# Mutating a minibinder against a zinc-binding protein from Bacillota

The target is a zinc-binding protein from Bacillota, or possibly one domain of it.

Target sequence: MSNCDCGCSSAPVLFFSCSGGSNVGQIANDVCRQLTMDGQGKLFCLAGVGGKIGSFVEKAKDGSKVIVIDGCNLHCARKILENADIPINTHIVLTDLGVAKNNNLINEQTVIHENKVKILQIIMENNK

Starting binder sequence: SSLSLEEELDERLMQVILNDLKRLSQQAGDQEQAASIQAILENGDYDLEELEAKKQEFKDKYGDDEEFRAYIEVLERDLRQLRERIRRRRSQ

Here is the predicted structure of the unmutated complex.
Amino acid sequence: MSNCDCGCSSAPVLFFSCSGGSNVGQIANDVCRQLTMDGQGKLFCLAGVGGKIGSFVEKAKDGSKVIVIDGCNLHCARKILENADIPINTHIVLTDLGVAKNNNLINEQTVIHENKVKILQIIMENNK
Amino acid sequence: SSLSLEEELDERLMQVILNDLKRLSQQAGDQEQAASIQAILENGDYDLEELEAKKQEFKDKYGDDEEFRAYIEVLERDLRQLRERIRRRRSQ
């Protein structure tokens, strides 16, 4: 793949993940961290948005594609962004993808990887 | 974009897999392998054959290690699916 195309003008991708005390909350965070390290976007501070820190809120509104990943149907991350009036491009809920919720906070790498691939697929499909 | 959605997804998945192999190489303490993969990522001009070669190099060295075995199997599944999608597109 060549980098000679200056079409790097695509909107930045920001990830916001659940920070909950369950496996699904931690999987959401794990996936966002890996996708960031994989060059697929940037994990951003949900707590900064929840605290209404102006620079975080402004950056999230500045034409970025906002991807929100919640662990379960409480939609904590989504509600935080909605409370700050940040438009959401893609919202993913891990339990809706069939991930069973439990209290294990340290997840196996294979589980993280499988969810990373599913999430990337969903993100790309929603960008059509 | 001249690429279809499926082609763009395949390209991103290849990048994800290369980064996975780099991280696994780092975890194994194999800095030479990790550097080799990093160079491929920086070059940006890679294809499925190159990915499969790098996966096979890692498997040849570390495939019997329980720490890595399950993850290698997951990557192999992803590569098979990717190969099948690419093959189908070429035959259309």

Nothing here has been tested at the bench: the structures and all changes in binding are computational predictions.

## 1. Mutation V16R

The starting binder is the first reference. V16R replaces its Val16, a small nonpolar residue in helix 1 that rests against the target's Asp38 and Lys116.

Computed binding drops sharply, and the mutation is discarded. The variant cannot be placed reliably on the target, so its contacts are unknown. Arginine could in principle pair with Asp38, but it is probably too long for this space and would bring a positive charge close to Lys116.

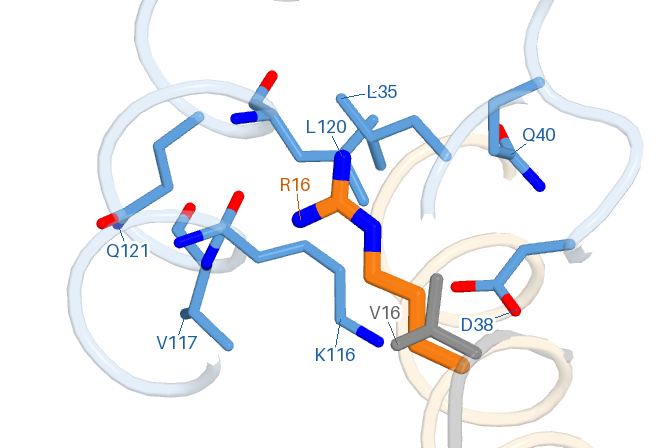
V16R laid onto the reference pose near target Asp38, Gln40, Lys116 and Leu120, with the old side chain gray, the new one orange and target residues blue. These views use one predicted model apiece and draw its polar contacts as dashes; the discussion ignores those that don't recur across predictions.

## 2. Mutation L75Q

Leu75, in binder helix 4, only grazes the target's His113. L75Q makes this position polar.

The variant is predicted to bind more weakly and is dropped. Glutamine is just as distant from His113, but binder Leu13 loses its packing on target Val117, and binder Tyr71 its hydrogen bond to His113. The leucine may therefore help position neighbors that do make contact.

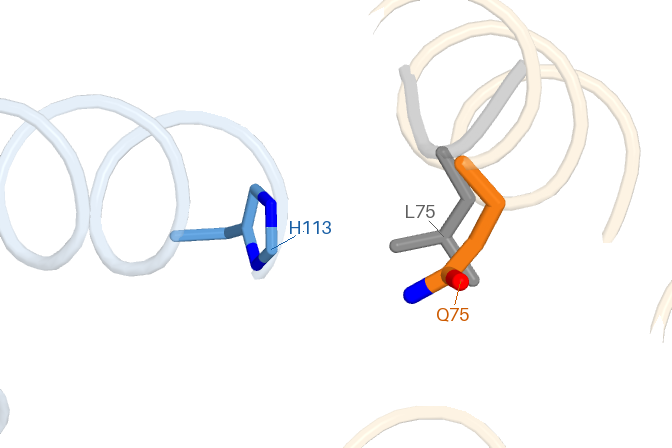
L75Q beside the target's His113.

## 3. Mutation N19H

N19H puts an imidazole ring in place of the amide of Asn19, which lies in binder helix 1 against the target's Asp38.

Predicted affinity is higher, and this variant becomes the reference. His19 rests on the same aspartate without forming a new bond. Its ring may cover Asp38 more fully, although the contacts alone do not account for the gain.

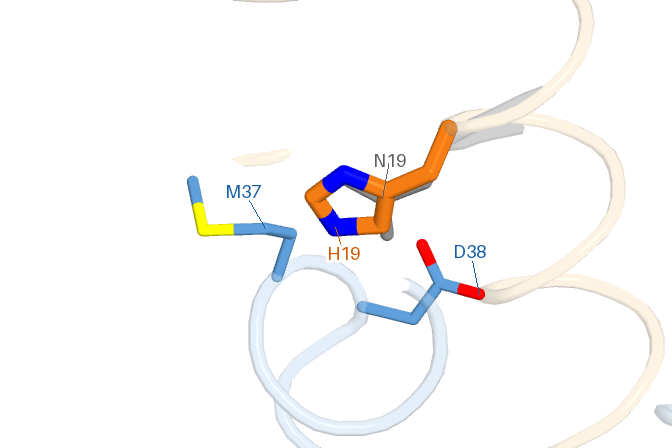
N19H near target Met37 and Asp38.

## 4. Mutation Y71K

In binder helix 4, Tyr71 lies against the target's Thr110 and His113 and hydrogen-bonds to the histidine. Y71K exchanges its aromatic ring for a flexible, charged chain.

The model predicts far weaker binding and finds no dependable arrangement of the complex, so Tyr71 stays. A likely cause is that lysine offers a poorer packing surface, and its charge is costly to shield from water against these residues.

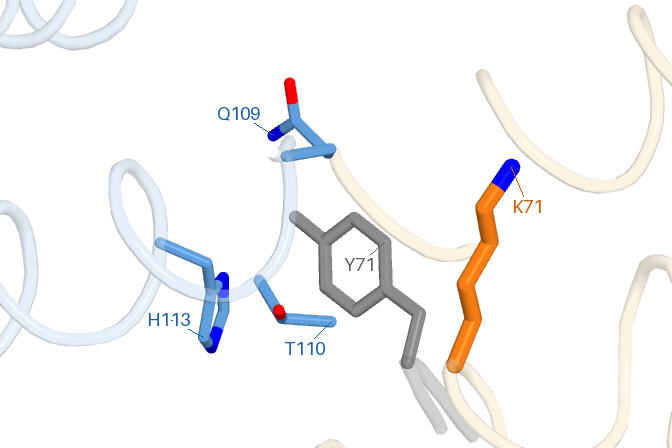
Y71K with target Gln109, Thr110 and His113.

## 5. Mutation S1N

S1N alters the loop at the binder's N-terminus, where Ser1 has no lasting contact with the target.

Computed binding is essentially unchanged, and the reference stands. Asparagine also stays clear of the target, as might be expected of a polar exchange at a free chain end.

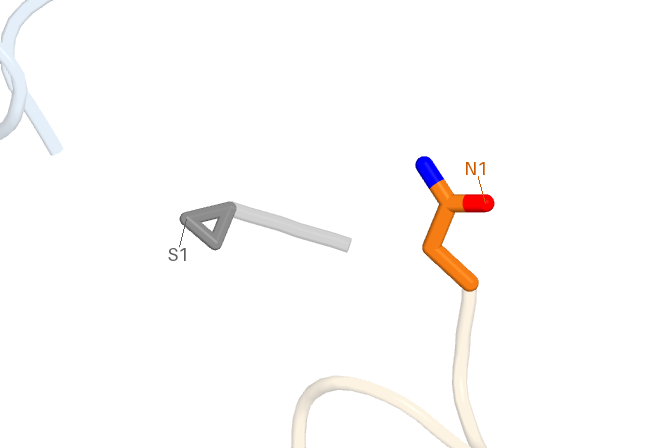
S1N, with the old binder laid onto the new pose and no target residue near enough to draw.

## 6. Mutation R23K

Arg23 of binder helix 1 forms a salt bridge with the target's Asp38 while sitting close to the like-charged Lys116. R23K keeps the positive charge on a different side chain.

Predicted affinity is much lower, so the arginine is retained. Lys23 misses the salt bridge yet remains near Lys116, and binder Leu9 comes away from target Leu120. Without arginine's reach and broad guanidinium group, the position seems to keep the repulsion and lose the attraction.

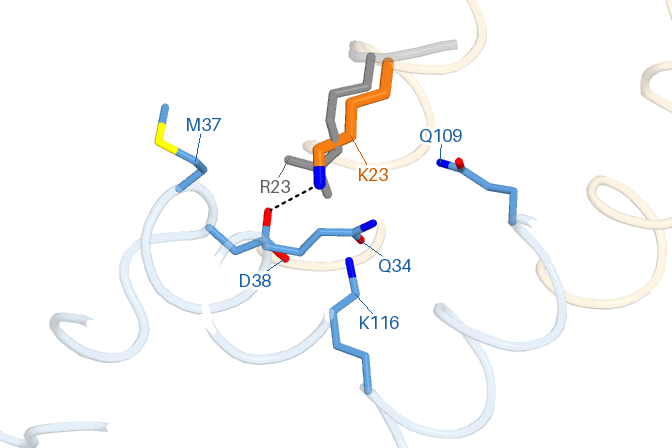
R23K near target Gln34, Asp38 and Lys116.

## 7. Mutation D78R

D78R reverses the charge of Asp78, a residue of binder helix 4 that hydrogen-bonds to the target's His113.

Predicted binding holds about level, and the mutation is not adopted. Arg78 gives up the hydrogen bond, but lies along target His113 and Val117 and forms a salt bridge with Glu114. The new interactions appear roughly to replace the old one.

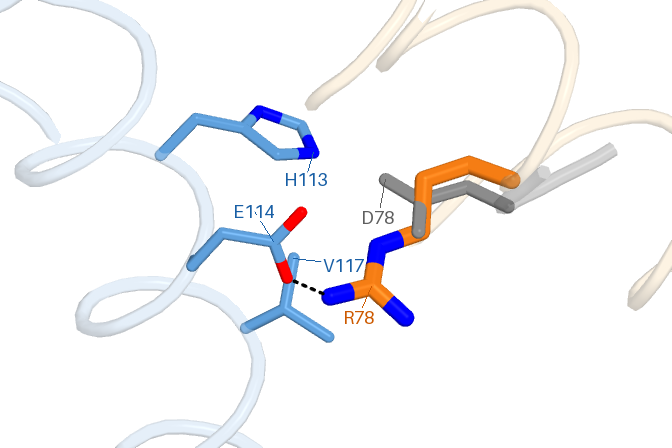
D78R with target His113, Glu114 and Val117.

## 8. Mutations L5P and Y71M

L5P changes Leu5, which sits near the start of binder helix 1 and touches the target's Met124. Y71M changes binder Tyr71, with its packing on target Thr110 and His113 and its hydrogen bond to the latter.

Together they raise computed binding, and both enter the reference. Pro5 has no consistent target contact, and binder Leu9 loses touch with target Leu120. Met71 lacks the hydrogen bond but packs against Gln109, Thr110 and His113.

Unlike lysine, methionine offers an uncharged packing surface, and proline is often comfortable in the first turn of a helix. Either could contribute, and this round cannot separate them.

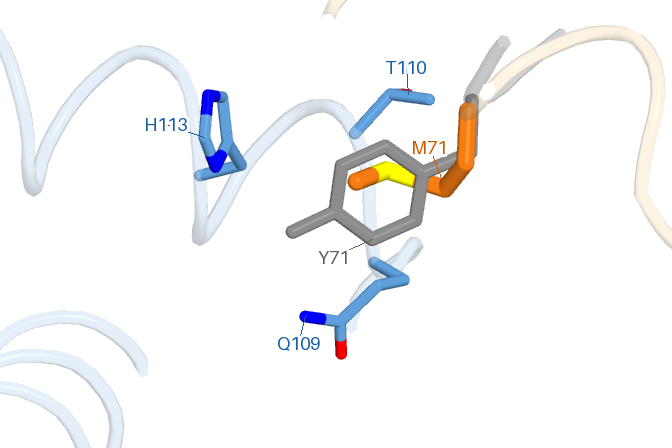
Y71M beside target Gln109, Thr110 and His113.

## 9. Mutation N43S

Asn43 belongs to binder helix 2 and makes no regular contact with the target. N43S shortens it to serine.

There is no appreciable change in predicted affinity, and Asn43 is kept. The serine does not engage the target either, which probably explains the indifference.

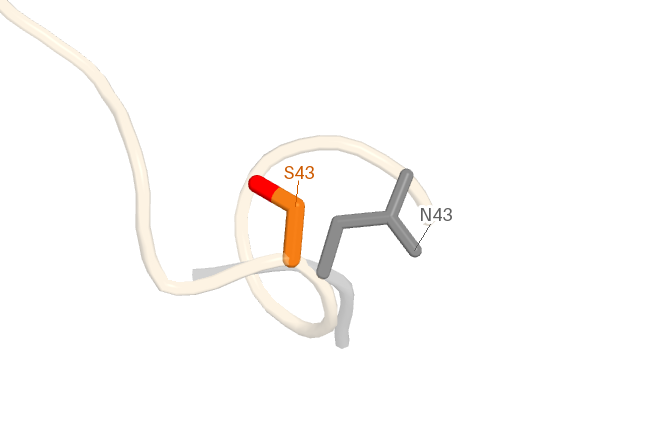
N43S, with no target residue close enough to show.

## 10. Mutation L13W

In the current reference, Leu13 of binder helix 1 only brushes the target's Val117 and Leu120. L13W introduces a much larger aromatic side chain.

This variant is predicted to bind more tightly and takes over as the reference. Trp13 settles against Val117. Binder Leu9 regains target Leu120, and binder Asp78 now packs against target His113. Binder Asp20 gains a hydrogen bond to target Gln109 and is no longer close to the like-charged Asp38. The indole plausibly fills a hydrophobic gap that leucine left open, helping both helices to seat.

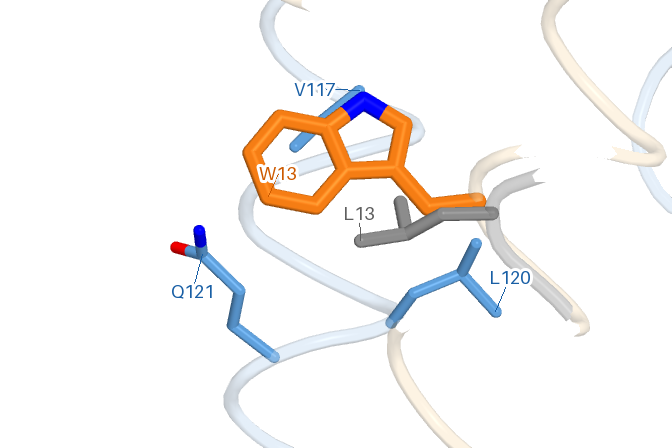
L13W with target Val117, Leu120 and Gln121.

## 11. Mutations E8Q and H19N

Both mutations fall in binder helix 1. E8Q removes the charge from Glu8, which leans on the target's Met124, and H19N restores the original asparagine against target Asp38.

Computed binding goes down, and neither is carried forward. Gln8 hardly reaches Met124. Asn19 still touches Asp38, but binder Val16 no longer does. The result agrees with the preference for histidine in round 3, though the loss cannot be apportioned between the mutations.

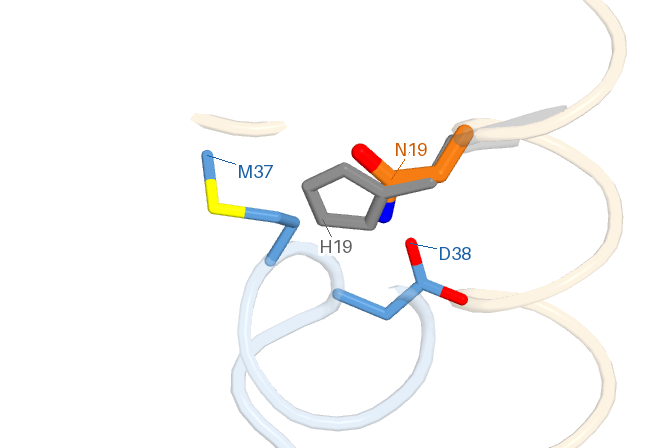
H19N near target Met37 and Asp38.

## 12. Mutation Q15K

Gln15, in binder helix 1, hydrogen-bonds to the backbone of target Asp38 and to Gln40. Q15K substitutes an amine for its amide.

Weaker binding is predicted, leaving the reference as it was. Lys15 merely skims Asp38, Gly39 and Gln40. Binder Val16 picks up target Lys116, but binder Asp20 and Arg23 lose target Gln109 and Gln34, respectively. An amide can both donate and accept hydrogen bonds, which seems to suit this edge of the site better than a positive charge does.

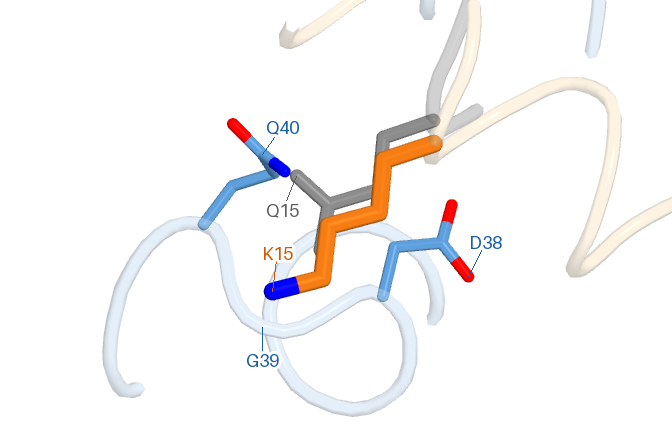
Q15K alongside target Asp38, Gly39 and Gln40.

## 13. Mutation R12S

R12S truncates Arg12 of binder helix 1, which hydrogen-bonds to the target's Gln40 and stretches across Gln40, Leu120 and Met124.

Predicted affinity falls, so Arg12 remains. Serine preserves a hydrogen bond to Gln40 and contact with Leu120, but no longer packs on Gln40 or Met124. Binder Glu8 also leaves Met124, and binder Asp20 loses its bond to target Gln109 and again approaches Asp38. Arginine's long chain evidently supplies packing that a hydrogen bond alone may not replace.

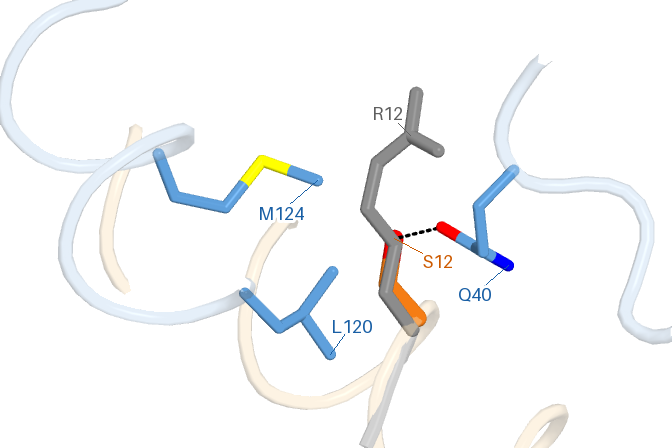
R12S with target Gln40, Leu120 and Met124.

## 14. Mutation D78T

Binder Asp78 now both packs against and hydrogen-bonds to the target's His113. D78T places a short, neutral, β-branched residue at this point in helix 4.

Computed binding suffers a large loss, and the mutation is set aside. No trustworthy complex emerges, so any explanation is tentative. Threonine may be unable to reproduce either aspartate's hydrogen bond or the longer-range contacts arginine made in round 7, and its branching is also unfavorable in a helix.

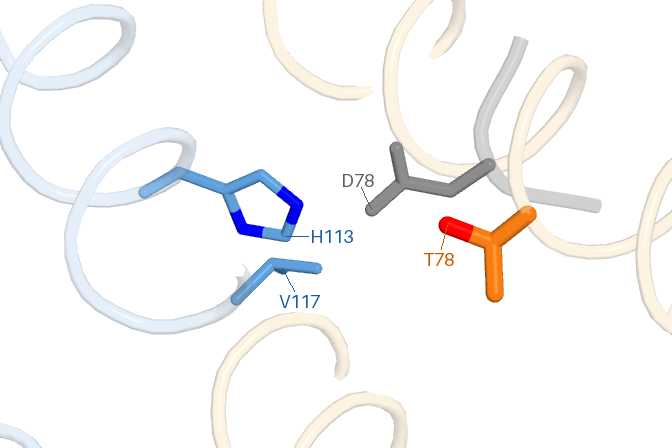
D78T laid onto the reference pose near target His113 and Val117.

## 15. Mutation P5Q

Pro5, early in binder helix 1, has only glancing contact with the target's Met124 and Asn127. P5Q replaces it with a flexible polar residue.

The variant is expected to bind more weakly, and the proline stays. Gln5 is similarly peripheral, brushing those residues and target Lys128, while binder Arg12 loses its packing on Met124. Proline may help by shaping the start of the helix, but this comparison with glutamine does not establish that it outperforms the original leucine.

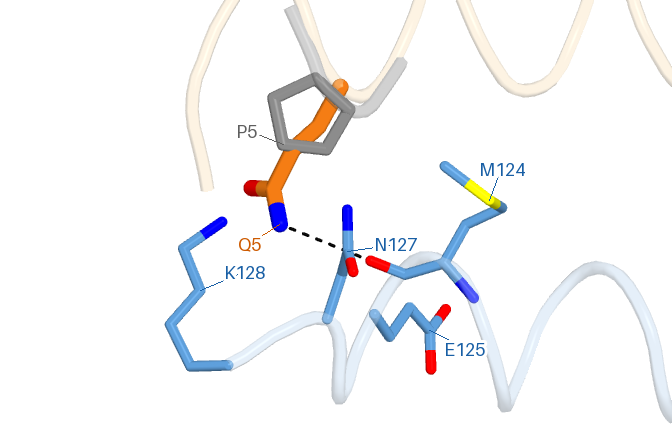
P5Q near target Met124, Asn127 and Lys128.

## 16. Mutations K22R and R89I

K22R makes a conservative exchange in binder helix 1, and R89I puts a hydrophobic residue near the end of helix 4. Neither original residue is in sustained contact with the target.

The pair lowers predicted affinity and is not kept. Arg22 just reaches target Asp38, while Ile89 stays away from the interface. Binder Gln15 loses its hydrogen bond to the Asp38 backbone, and binder Val16 its packing there. Arg22 might disturb that cluster, but an indirect effect of Ile89 cannot be excluded.

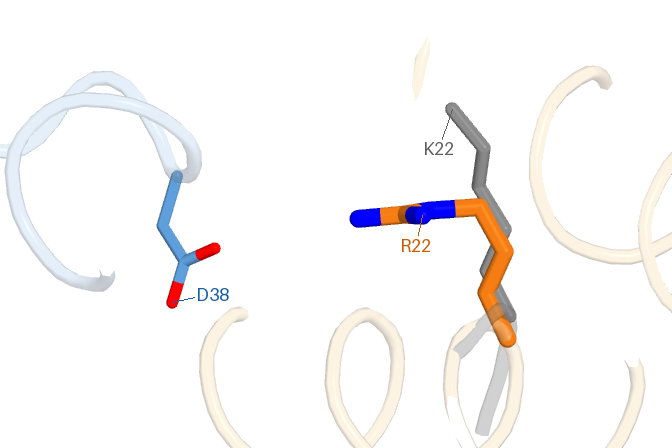
K22R near the target's Asp38.

## 17. Mutation R23L

R23L removes the charge of binder Arg23, which now rests on target Gln34 as well as pairing with Asp38 near Lys116.

Computed binding declines, and the reference is unchanged. Leu23 makes only faint contact with target Gln34 and Gln109. New contacts form elsewhere, including binder Asp20 on target His113, but binder Gln15 and Val16 both release Asp38.

As with lysine, the salt bridge is gone, which points to it as arginine's main contribution. The loss is milder than in round 6, perhaps because leucine does not repel Lys116, although the two rounds have different references.

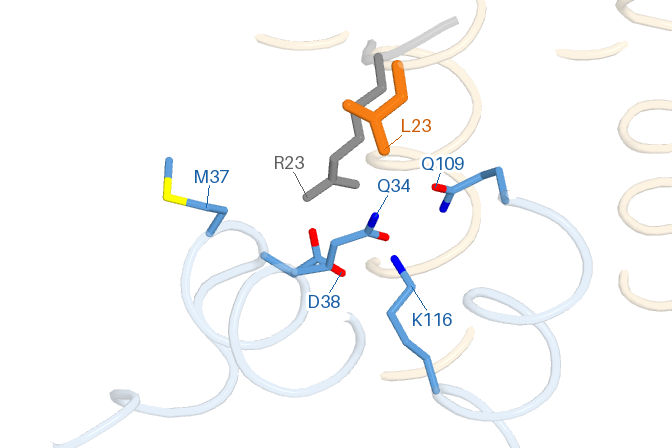
R23L with target Gln34, Asp38, Gln109 and Lys116.

## The resulting design

The best design is the reference established in round 10, carrying L5P, L13W, N19H and Y71M. It is predicted to bind far more tightly than the starting binder, with a confidently modelled interface.

Final binder sequence: SSLSPEEELDERWMQVILHDLKRLSQQAGDQEQAASIQAILENGDYDLEELEAKKQEFKDKYGDDEEFRAMIEVLERDLRQLRERIRRRRSQ

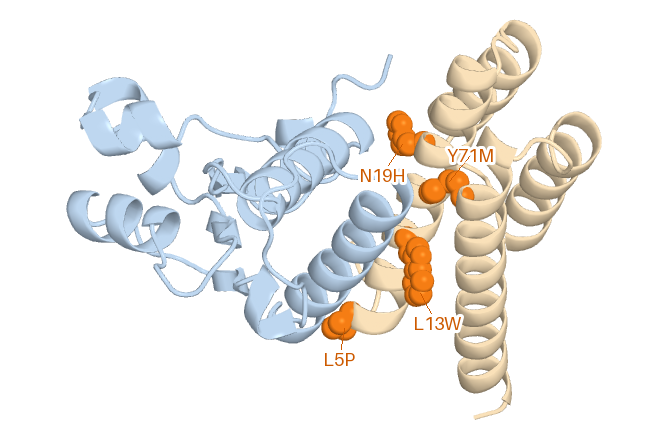
The whole final complex, with the target pale blue, the binder pale orange and the side chains that differ from the start as orange spheres.

## What the predictions favor

Binder helices 1 and 4 carry the interface. Over the target's hydrophobic Val117, Leu120 and Met124, the predictions favor generous packing from helix 1: a bulky tryptophan at position 13 and a long arginine at 12, accompanied by Leu9 and Glu8. Just before them, proline is preferred to glutamine at 5.

Around target Asp38 and Gln40, side-chain shape matters as well as charge. The favored binder residues are an amide at 15, a compact valine at 16, histidine at 19 and an arginine at 23 that can reach Asp38. Binder Asp20, never itself mutated, pairs with target Lys116 and hydrogen-bonds to Gln109 and His113.

Helix 4 covers target Thr110 and His113. Binder position 71 suits an uncharged packing residue such as methionine or tyrosine, and leucine is preferred to glutamine at 75. Position 78 accepts aspartate or arginine. Binder Val74 adds packing and Arg77 pairs with target Glu114, though neither was varied.

The changes most to be avoided, judging by predicted binding, are arginine at binder position 16, lysine at 23 or 71, and threonine at 78. Shortening Arg12, putting lysine at 15 or putting leucine at 23 is also unfavorable, while the polar exchanges at 1 and 43, away from the target, make little difference.